# A minibinder against a strand edge of a Chloroflexota metallopeptidase family protein

The surface covered by the binder comprised the exposed edge of a β-strand, a neighbouring helix bearing acidic and nonpolar side chains, and nearby loops. It belonged to a metallopeptidase family protein from Chloroflexota, and the binder was a 92-residue minibinder. All structures and binding effects described here were computed, not measured.

Target sequence: MNRDAFERLMAEALDALPAPFREKLDNVQVVVEDWPDRETMRLAGVRHPTQILGFYHGVPQTKRTHNYGLVLPDKISIYQFPIEIRCRTAEQVRATVQHVLRHEIAHHFGIEDERLREIGAY

Starting binder: RRRRSTTFTIFRVRFASGKARPLVLARRRDGDVEDYSARLLGDRNREDNRSRRRLRGARVFSMRVRDGDESALVTFEKVGEYIVVREIEPER

The two are predicted to dock like this:
């Protein structure tokens, strides 16, 4: 699907977040990107860009320098083409975007993968 | 040429009372910033301020963020691909 349609699904996923997650979001950036970059692939330990559907970044200080001493936002990337390759329908894309976003936010707050499975946050 | 994307940045704005509300800014592909918060605020600001006001041009900009009788003046800066909060000034 085109980027605008995919970004709409991401915005809908933000709106659909459970209240406990939504209430904890502060100074966080969410962005749709085509593919993970080489640095992200190295950090994630993957050899192929389709192996990552989203990625939680601490924003590297070297990319923005010491401007103003401000706390830069955390960044959550949602990767459009890795997701679309795994999906056959628009509804599968919507569900996957929501799952990936919730998963990355949960990692921001330190919830383990096993715990996420138990509460159905996948 | 690489495709640019819209970024959504979520902040929580604290007012003088200690109450807080989310603020969601969308930085569009052309660099304009749009206040996207109405969806996340639900019914609270539906009729008063579903503002999708675009904030053009300025690298440093401010906006007044409201929740009922409360307001705060928030100053932002565009830093590379990010929007960073410089200051939050709660208003009485």
């Amino acid at each position: 699907m085109n980027r605008d349609a995919f970004e709409r699904l991401m915005a809908e996923a933000l709106d659909a977040l459970p209240a406990p997650f939504r209430e904890k979001l502060d100074n966080v950036q969410v962005v749709v990107e085509d593919w993970p970059d080489r640095e992200t692939m190295r950090l994630a330990g993957v050899r192929h860009p389709t192996q990552i559907l989203g990625f939680y970044h601490g924003v590297p200080q070297t990319k923005r320098t010491h401007n103003y001493g401000l706390v830069l936002p955390d960044k959550i990337s949602i990767y459009q083409f890795p997701i679309e390759i795994r999906c056959r329908t628009a509804e599968q894309v919507r569900a996957t975007v929501q799952h990936v976003l919730r998963h990355e936010i949960a990692h921001h707050f330190g919830i383990e993968d096993e715990r996420l499975r138990e509460i159905g946050a996948y | 040429r690489r495709r640019r994307s819209t970024t959504f940045t979520i902040f929580r704005v604290r007012f003088a009372s200690g109450k807080a509300r989310p603020l969601v800014l969308a930085r569009r592909r052309d660099g304009d910033v749009e206040d996207y918060s109405a969806r996340l605020l639900g019914d609270r600001n539906r009729e008063d301020n579903r503002s999708r006001r675009r904030l053009r041009g300025a690298r440093v900009f401010s906006m007044r963020v409201r929740d009922g009788d409360e307001s705060a003046l928030v100053t932002f800066e565009k830093v590379g691909e990010y929007i960073v909060v410089r200051e939050i000034e709660p208003e009485r």

Each variant was made from, and compared with, the best design so far, termed the baseline. Residues are the binder's unless marked as the target's.

## The paired strand and its flanks

With isoleucine in place of Phe8, tyrosine in place of Arg12 and tryptophan in place of Glu77, the binder was predicted to bind far less strongly. In the first strand, Phe8 had rested against target Met10, Ala11 and Leu14 while pairing with the backbone of target Val30, and Arg12 had hydrogen-bonded to target Asp26. Glu77 had no persistent contact. The variant could not be placed reliably on the target, so the cause remained unresolved.

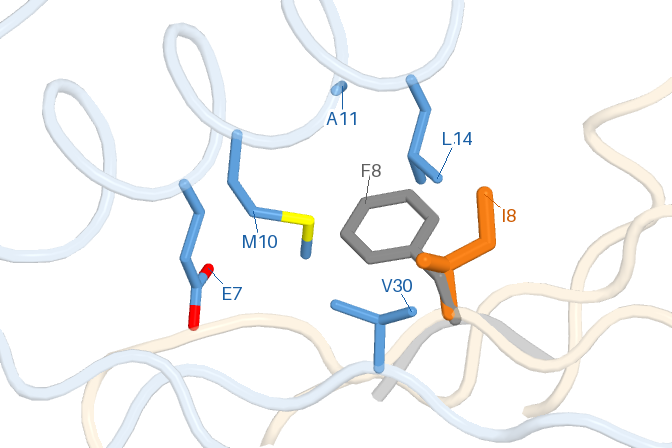
Isoleucine (orange) in place of Phe8 (gray), overlaid on the baseline pose, with target Glu7, Met10, Ala11, Leu14 and Val30 (blue). Each close-up shows one of several predicted models, with close polar atoms joined by dashes; only those that persist from model to model count as bonds in the text.

The modelled complex with arginine in place of Phe11 bound far less tightly than the baseline. Phe11 had only grazed target Asp26 and Asn27, whereas arginine lay against both and formed a salt bridge with the aspartate. Elsewhere, Arg3 lost its salt bridge to target Asp34, and Glu81 its backbone hydrogen bond to target Gln29. The new ion pair may have come at the expense of the wider fit.

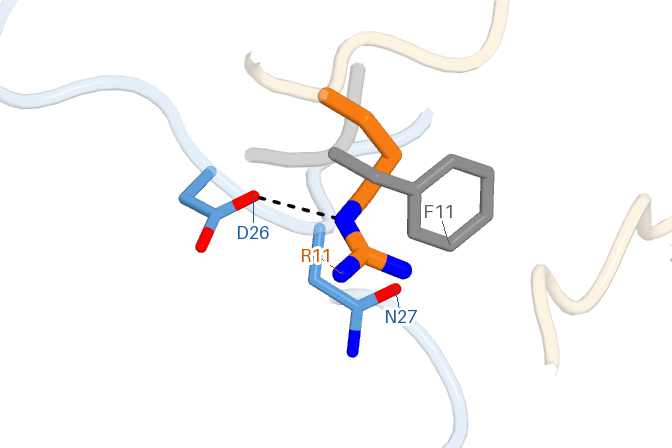
Arginine in place of Phe11, with target Asp26 and Asn27.

Leucine in place of Arg3, threonine in place of Arg12 and lysine in place of Arg86 were together predicted to be binding-neutral. Leu3 gave up the salt bridge to target Asp34, suggesting that it was dispensable. Thr12 kept the hydrogen bond to target Asp26, which used the binder's backbone, and position 86 still only skimmed target Leu70.

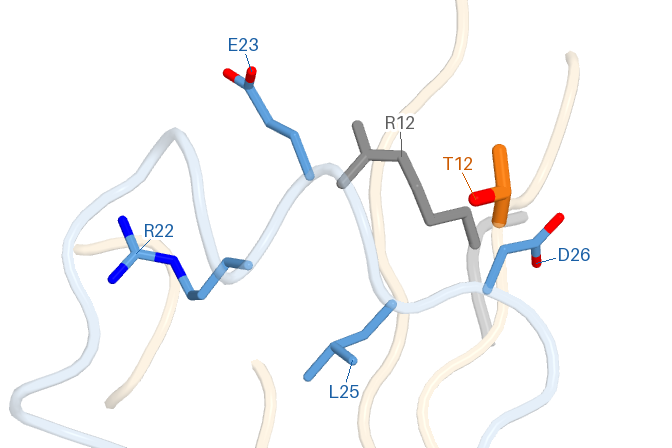
Threonine in place of Arg12, with target Arg22, Glu23, Leu25 and Asp26.

## The helix face and the periphery

Relative to the baseline, arginine in place of Asp30 made a better predicted binder. The second-strand aspartate had no lasting contact, while arginine formed a salt bridge with target Asp4, a charge reversal that plausibly suited the acidic helix. Arg28 also paired with target Asp4 and Leu41 reached target Leu14, although Arg29 lost its salt bridges. This variant became the baseline.

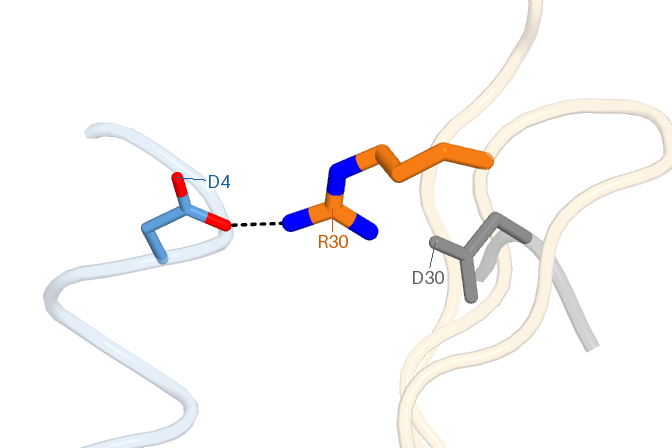
Arginine in place of Asp30, with target Asp4.

With leucine in place of Ile10, tryptophan in place of Arg28 and serine in place of Leu41, the computed hold on the target was looser. Position 10 kept its backbone pairing but shifted its packing from target Leu25 to target Leu14. Trp28 lacked the salt bridge to target Asp4. Ser41 exchanged packing against target Leu14, Asp15 and Arg22 for a hydrogen bond to that arginine. Any of these changes could have contributed.

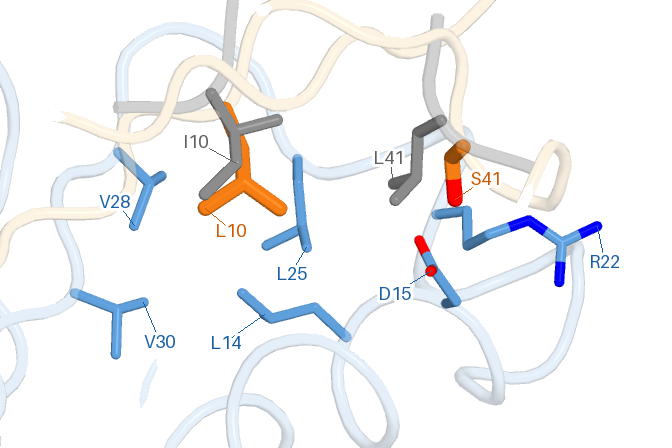
Leucine in place of Ile10 and serine in place of Leu41, with target Leu14, Asp15, Arg22 and Leu25.

With aspartate in place of Glu70, predicted affinity held. Neither residue at this sixth-strand position engaged the target, and the charge was conserved.

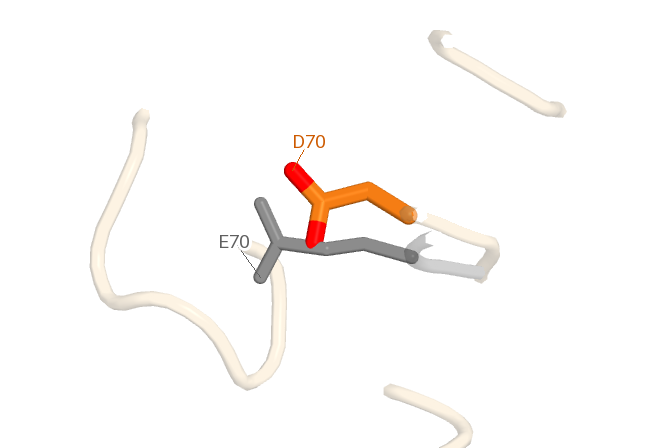
Aspartate in place of Glu70, with no target residue close enough to draw.

Given lysine in place of Arg46, the binder was expected to bind just as strongly. This loop position stayed positive and made no regular contact in either form. Leu41 lost contact with target Asp15 at no evident cost.

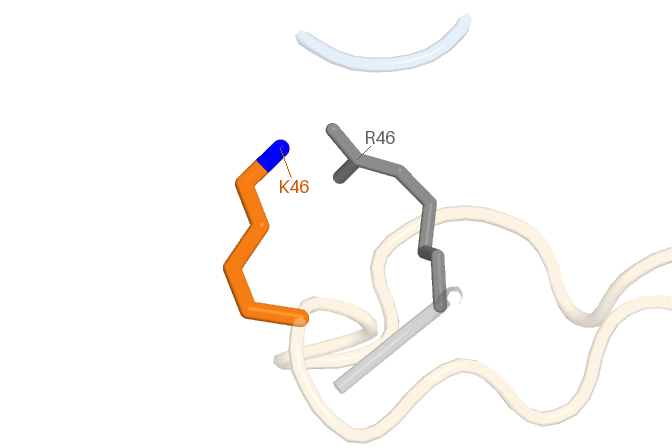
Lysine in place of Arg46, with the baseline overlaid on the new pose and no target residue nearby.

The modelled complex with serine in place of Thr6 bound about as tightly as the baseline. Serine still lay against target Glu7 but lacked threonine's hydrogen bond to it, while Tyr82 gained contact with target Pro60. The bond appeared either minor or compensated.

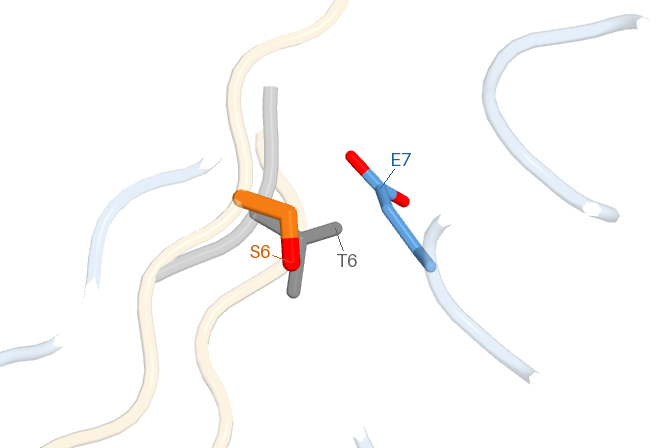
Serine in place of Thr6, with target Glu7.

## The seventh strand and the helix contacts

Arginine in place of Val84 was binding-neutral in the prediction. Valine, in the seventh strand, had rested on target Leu70, which arginine only brushed. The backbone hydrogen bonds from Glu81 and Ile83 to target Gln29 also disappeared, suggesting a tolerant flank.

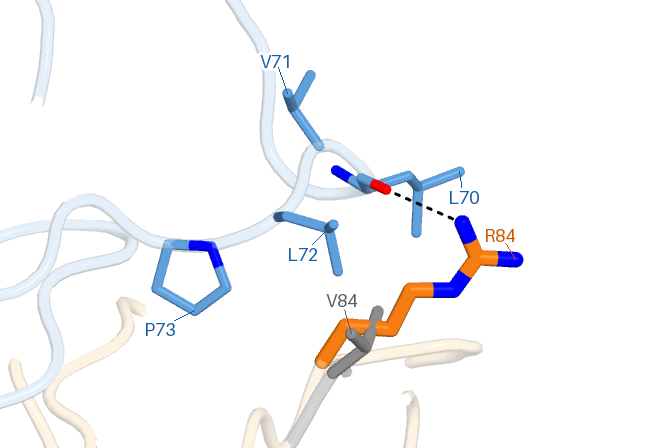
Arginine in place of Val84, with target Leu70, Val71, Leu72 and Pro73.

Asparagine in place of Arg30, glutamate in place of Arg46 and alanine in place of Glu81 made a far poorer predicted binder than the baseline. Asn30 lost the salt bridge to target Asp4, position 46 remained out of contact, and Ala81 kept the backbone bond to target Gln29. Arg39 also parted from target Asp15, and Leu41 from target Leu14 and Arg22. Reduced positive charge may have loosened the grip on the acidic helix, but no mutation was isolated.

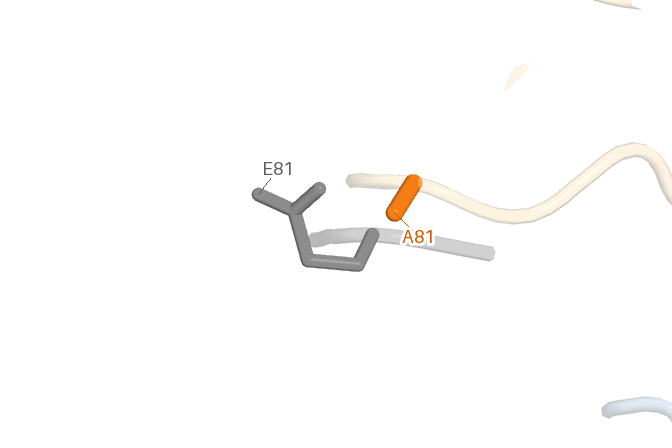
Alanine in place of Glu81, with no target residue close enough to draw.

With leucine in place of Phe8, tryptophan in place of Tyr82 and leucine in place of Arg86, the modelled hold was looser than the baseline's. Leu8 kept the partners of phenylalanine, and position 86 remained marginal. Trp82 lost target Leu72 but stayed against target Pro73 and hydrogen-bonded to its backbone. Poorer filling at position 8 or the altered loop contact could have been responsible; the contacts did not settle which.

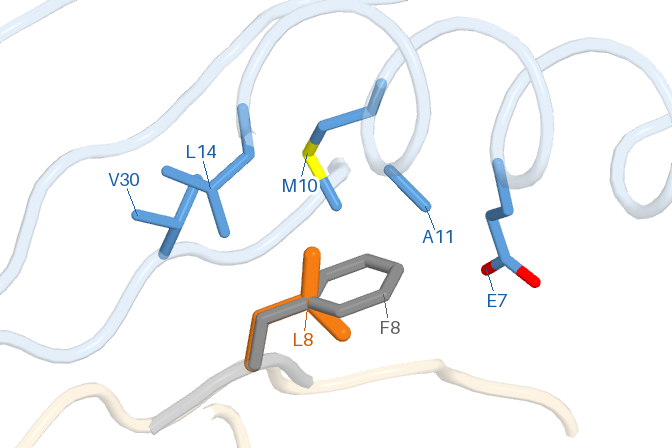
Leucine in place of Phe8, with target Met10, Ala11, Leu14 and Val30.

With tyrosine in place of Phe8, phenylalanine in place of Tyr82 and glutamate in place of Ile83, computed affinity held. Tyr8 stayed against target Met10 and Leu14 and added a hydrogen bond to the backbone of target Glu7. Phe82 kept target Pro73 and traded target Leu72 for target Gln29, to which position 83 lost its backbone bond. Retaining rings of similar size may have preserved the fit.

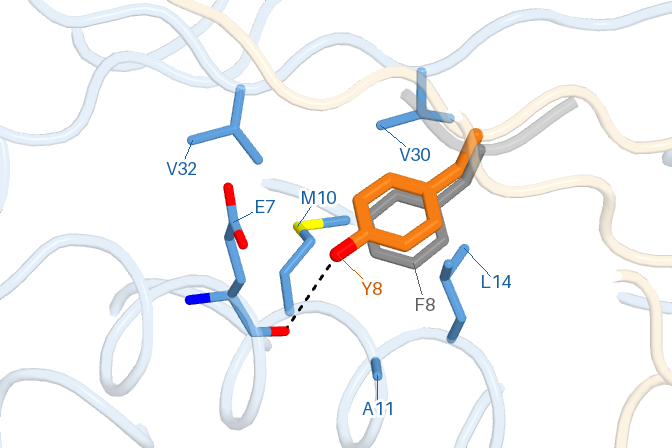
Tyrosine in place of Phe8, with target Glu7, Met10, Leu14 and Val30.

Carrying lysine in place of Arg28, serine in place of Leu41 and arginine in place of Glu77, the binder was predicted to bind far less strongly. Despite its charge, Lys28 did not maintain the salt bridge to target Asp4. Ser41 scarcely reached target Leu14, Asp15 and Arg22, which leucine had covered, and position 77 lost a glancing contact with target Leu70. Both variants that changed Arg28 and Leu41 fared worse, implicating the pair without separating them.

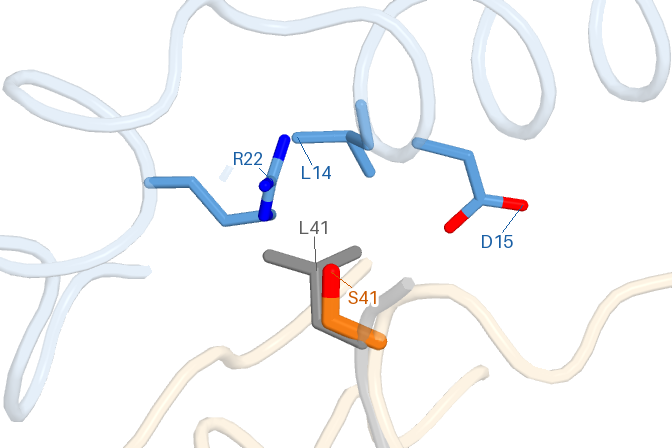
Serine in place of Leu41, with target Leu14, Asp15 and Arg22.

## The strand edge and surrounding loops

The modelled complex with threonine in place of Ser5, leucine in place of Thr9 and glutamate in place of Asp35 bound more tightly than the baseline. Thr9 had only grazed the target strand, whereas the larger, nonpolar leucine settled against target Gln29 and Pro73, probably burying more surface. Thr5 gained contact with target Val31, and position 35 remained unengaged. All three mutations passed into the new baseline.

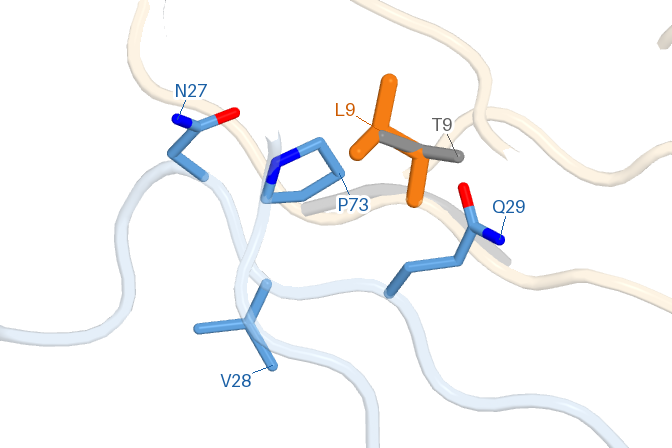
Leucine in place of Thr9, with target Asn27, Val28, Gln29 and Pro73.

Tyrosine in place of Phe11 was computed to be binding-neutral. It sat against target Asn27, which phenylalanine had only brushed. Unlike the earlier arginine, it kept an uncharged aromatic ring, which may explain why it was tolerated.

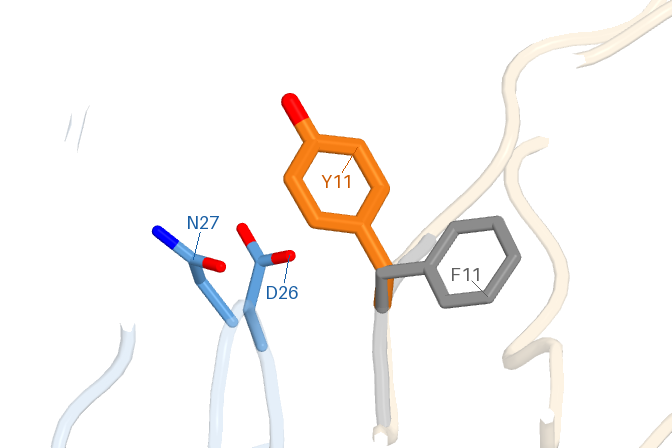
Tyrosine in place of Phe11, with target Asp26 and Asn27.

Relative to the baseline, histidine in place of Arg44 gave an equivalent predicted binder. The loop arginine had lain across target Ala11 and Glu12 and formed a salt bridge with target Asp15. Histidine instead hydrogen-bonded to and rested on that aspartate, while Arg4 gained a salt bridge to target Asp4, possibly offsetting the loss.

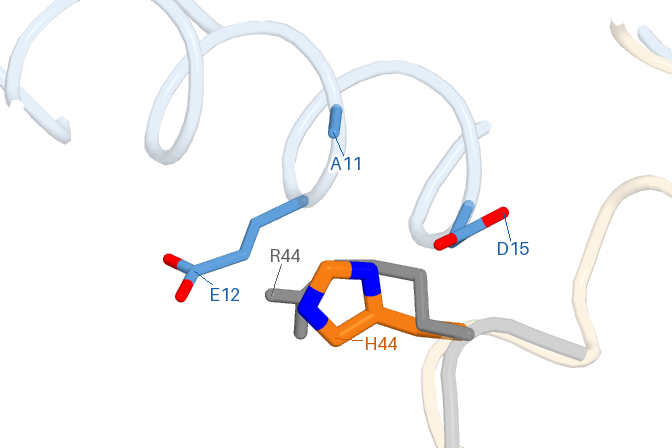
Histidine in place of Arg44, with target Ala11, Glu12 and Asp15.

With histidine in place of Arg52, the expected hold was neither firmer nor looser. Neither residue at this fourth-strand site engaged the target, suggesting that the location of a positive charge mattered more than its mere presence.

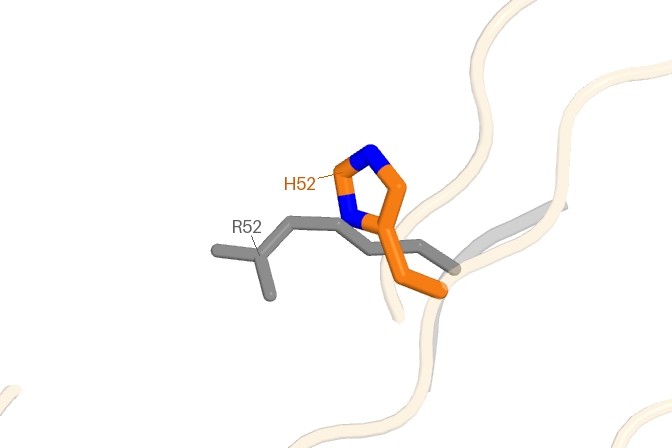
Histidine in place of Arg52, with no target residue close enough to draw.

With serine in place of Thr5, predicted affinity held. Removing the methyl group reduced the packing against target Val31 to a light touch. Since this reversion cost nothing evident and Glu35 had no lasting contact, Leu9 was the likeliest source of the earlier gain, although it was never tested alone.

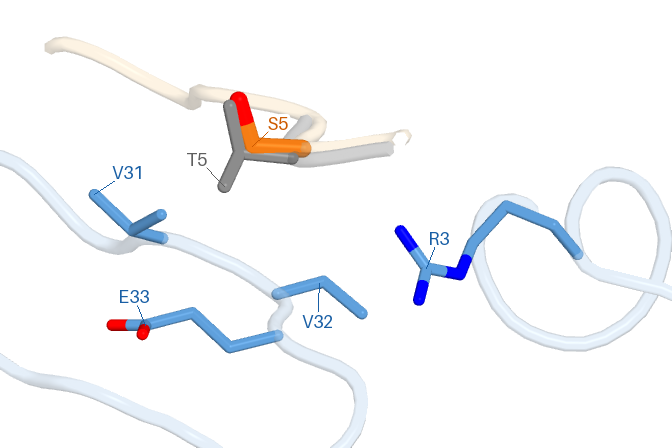
Serine in place of Thr5, with target Arg3, Val31, Val32 and Glu33.

Given alanine in place of Val84, the binder was expected to bind just as strongly. Alanine still reached target Leu70, although Glu81 lost its packing against target Lys75, and Tyr82 against target Leu72. As with arginine, the result suggested that side-chain size mattered little here.

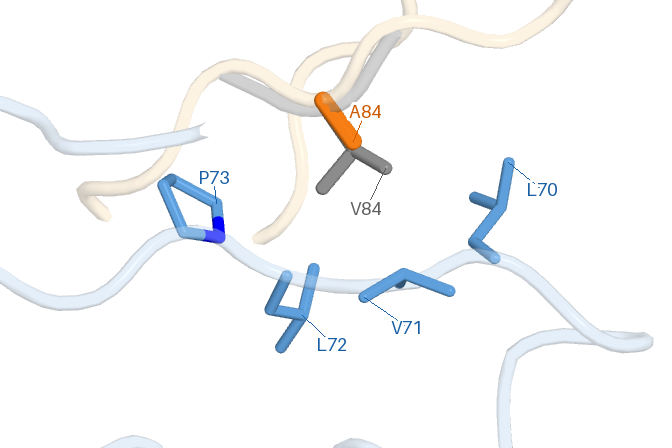
Alanine in place of Val84, with target Leu70, Val71, Leu72 and Pro73.

## The whole interface

The best design carried threonine in place of Ser5, leucine in place of Thr9, arginine in place of Asp30 and glutamate in place of Asp35. Its predicted binding was far better than that of the starting binder.

Final binder: RRRRTTTFLIFRVRFASGKARPLVLARRRRGDVEEYSARLLGDRNREDNRSRRRLRGARVFSMRVRDGDESALVTFEKVGEYIVVREIEPER

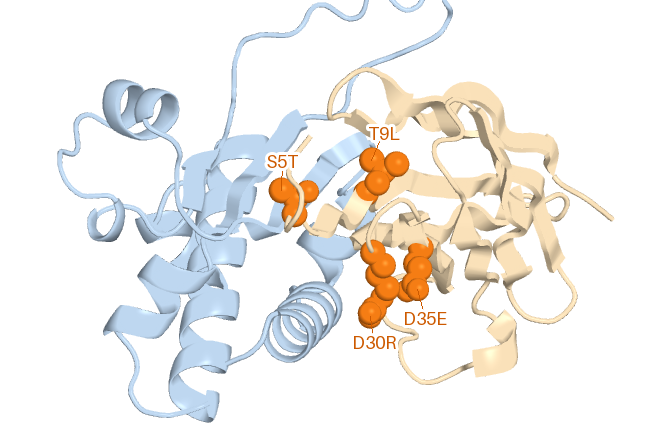
The final complex, with the target pale blue, the binder pale orange and side chains that differ from the start as orange spheres.

The predictions favored a first strand paired through the backbones of positions 6, 8 and 10 with target Val32, Val30, Val28 and Asn27. Along it, they favored phenylalanine or tyrosine at position 8 against target Met10 and Leu14, leucine at 9 reaching target Pro73, and isoleucine at 10 against target Leu25. These side-chain preferences were inferred from combined mutations.

Along the acidic helix, the predictions favored arginine at positions 28 and 30 and nonpolar leucine at 41. Only the benefit of Arg30 was isolated, and its salt bridge was not among the final contacts, so removing the aspartate or repositioning its neighbours may have mattered too. Arg39 and Arg44 paired with target Asp15, though histidine served equally at 44. Positions 5, 6 and 84 tolerated the replacements tried.

The changes to avoid, on these predictions, were arginine instead of an aromatic ring at position 11, even with its added salt bridge, and combinations that removed the ring at position 8, removed Arg30, or replaced Arg28 and Leu41 together.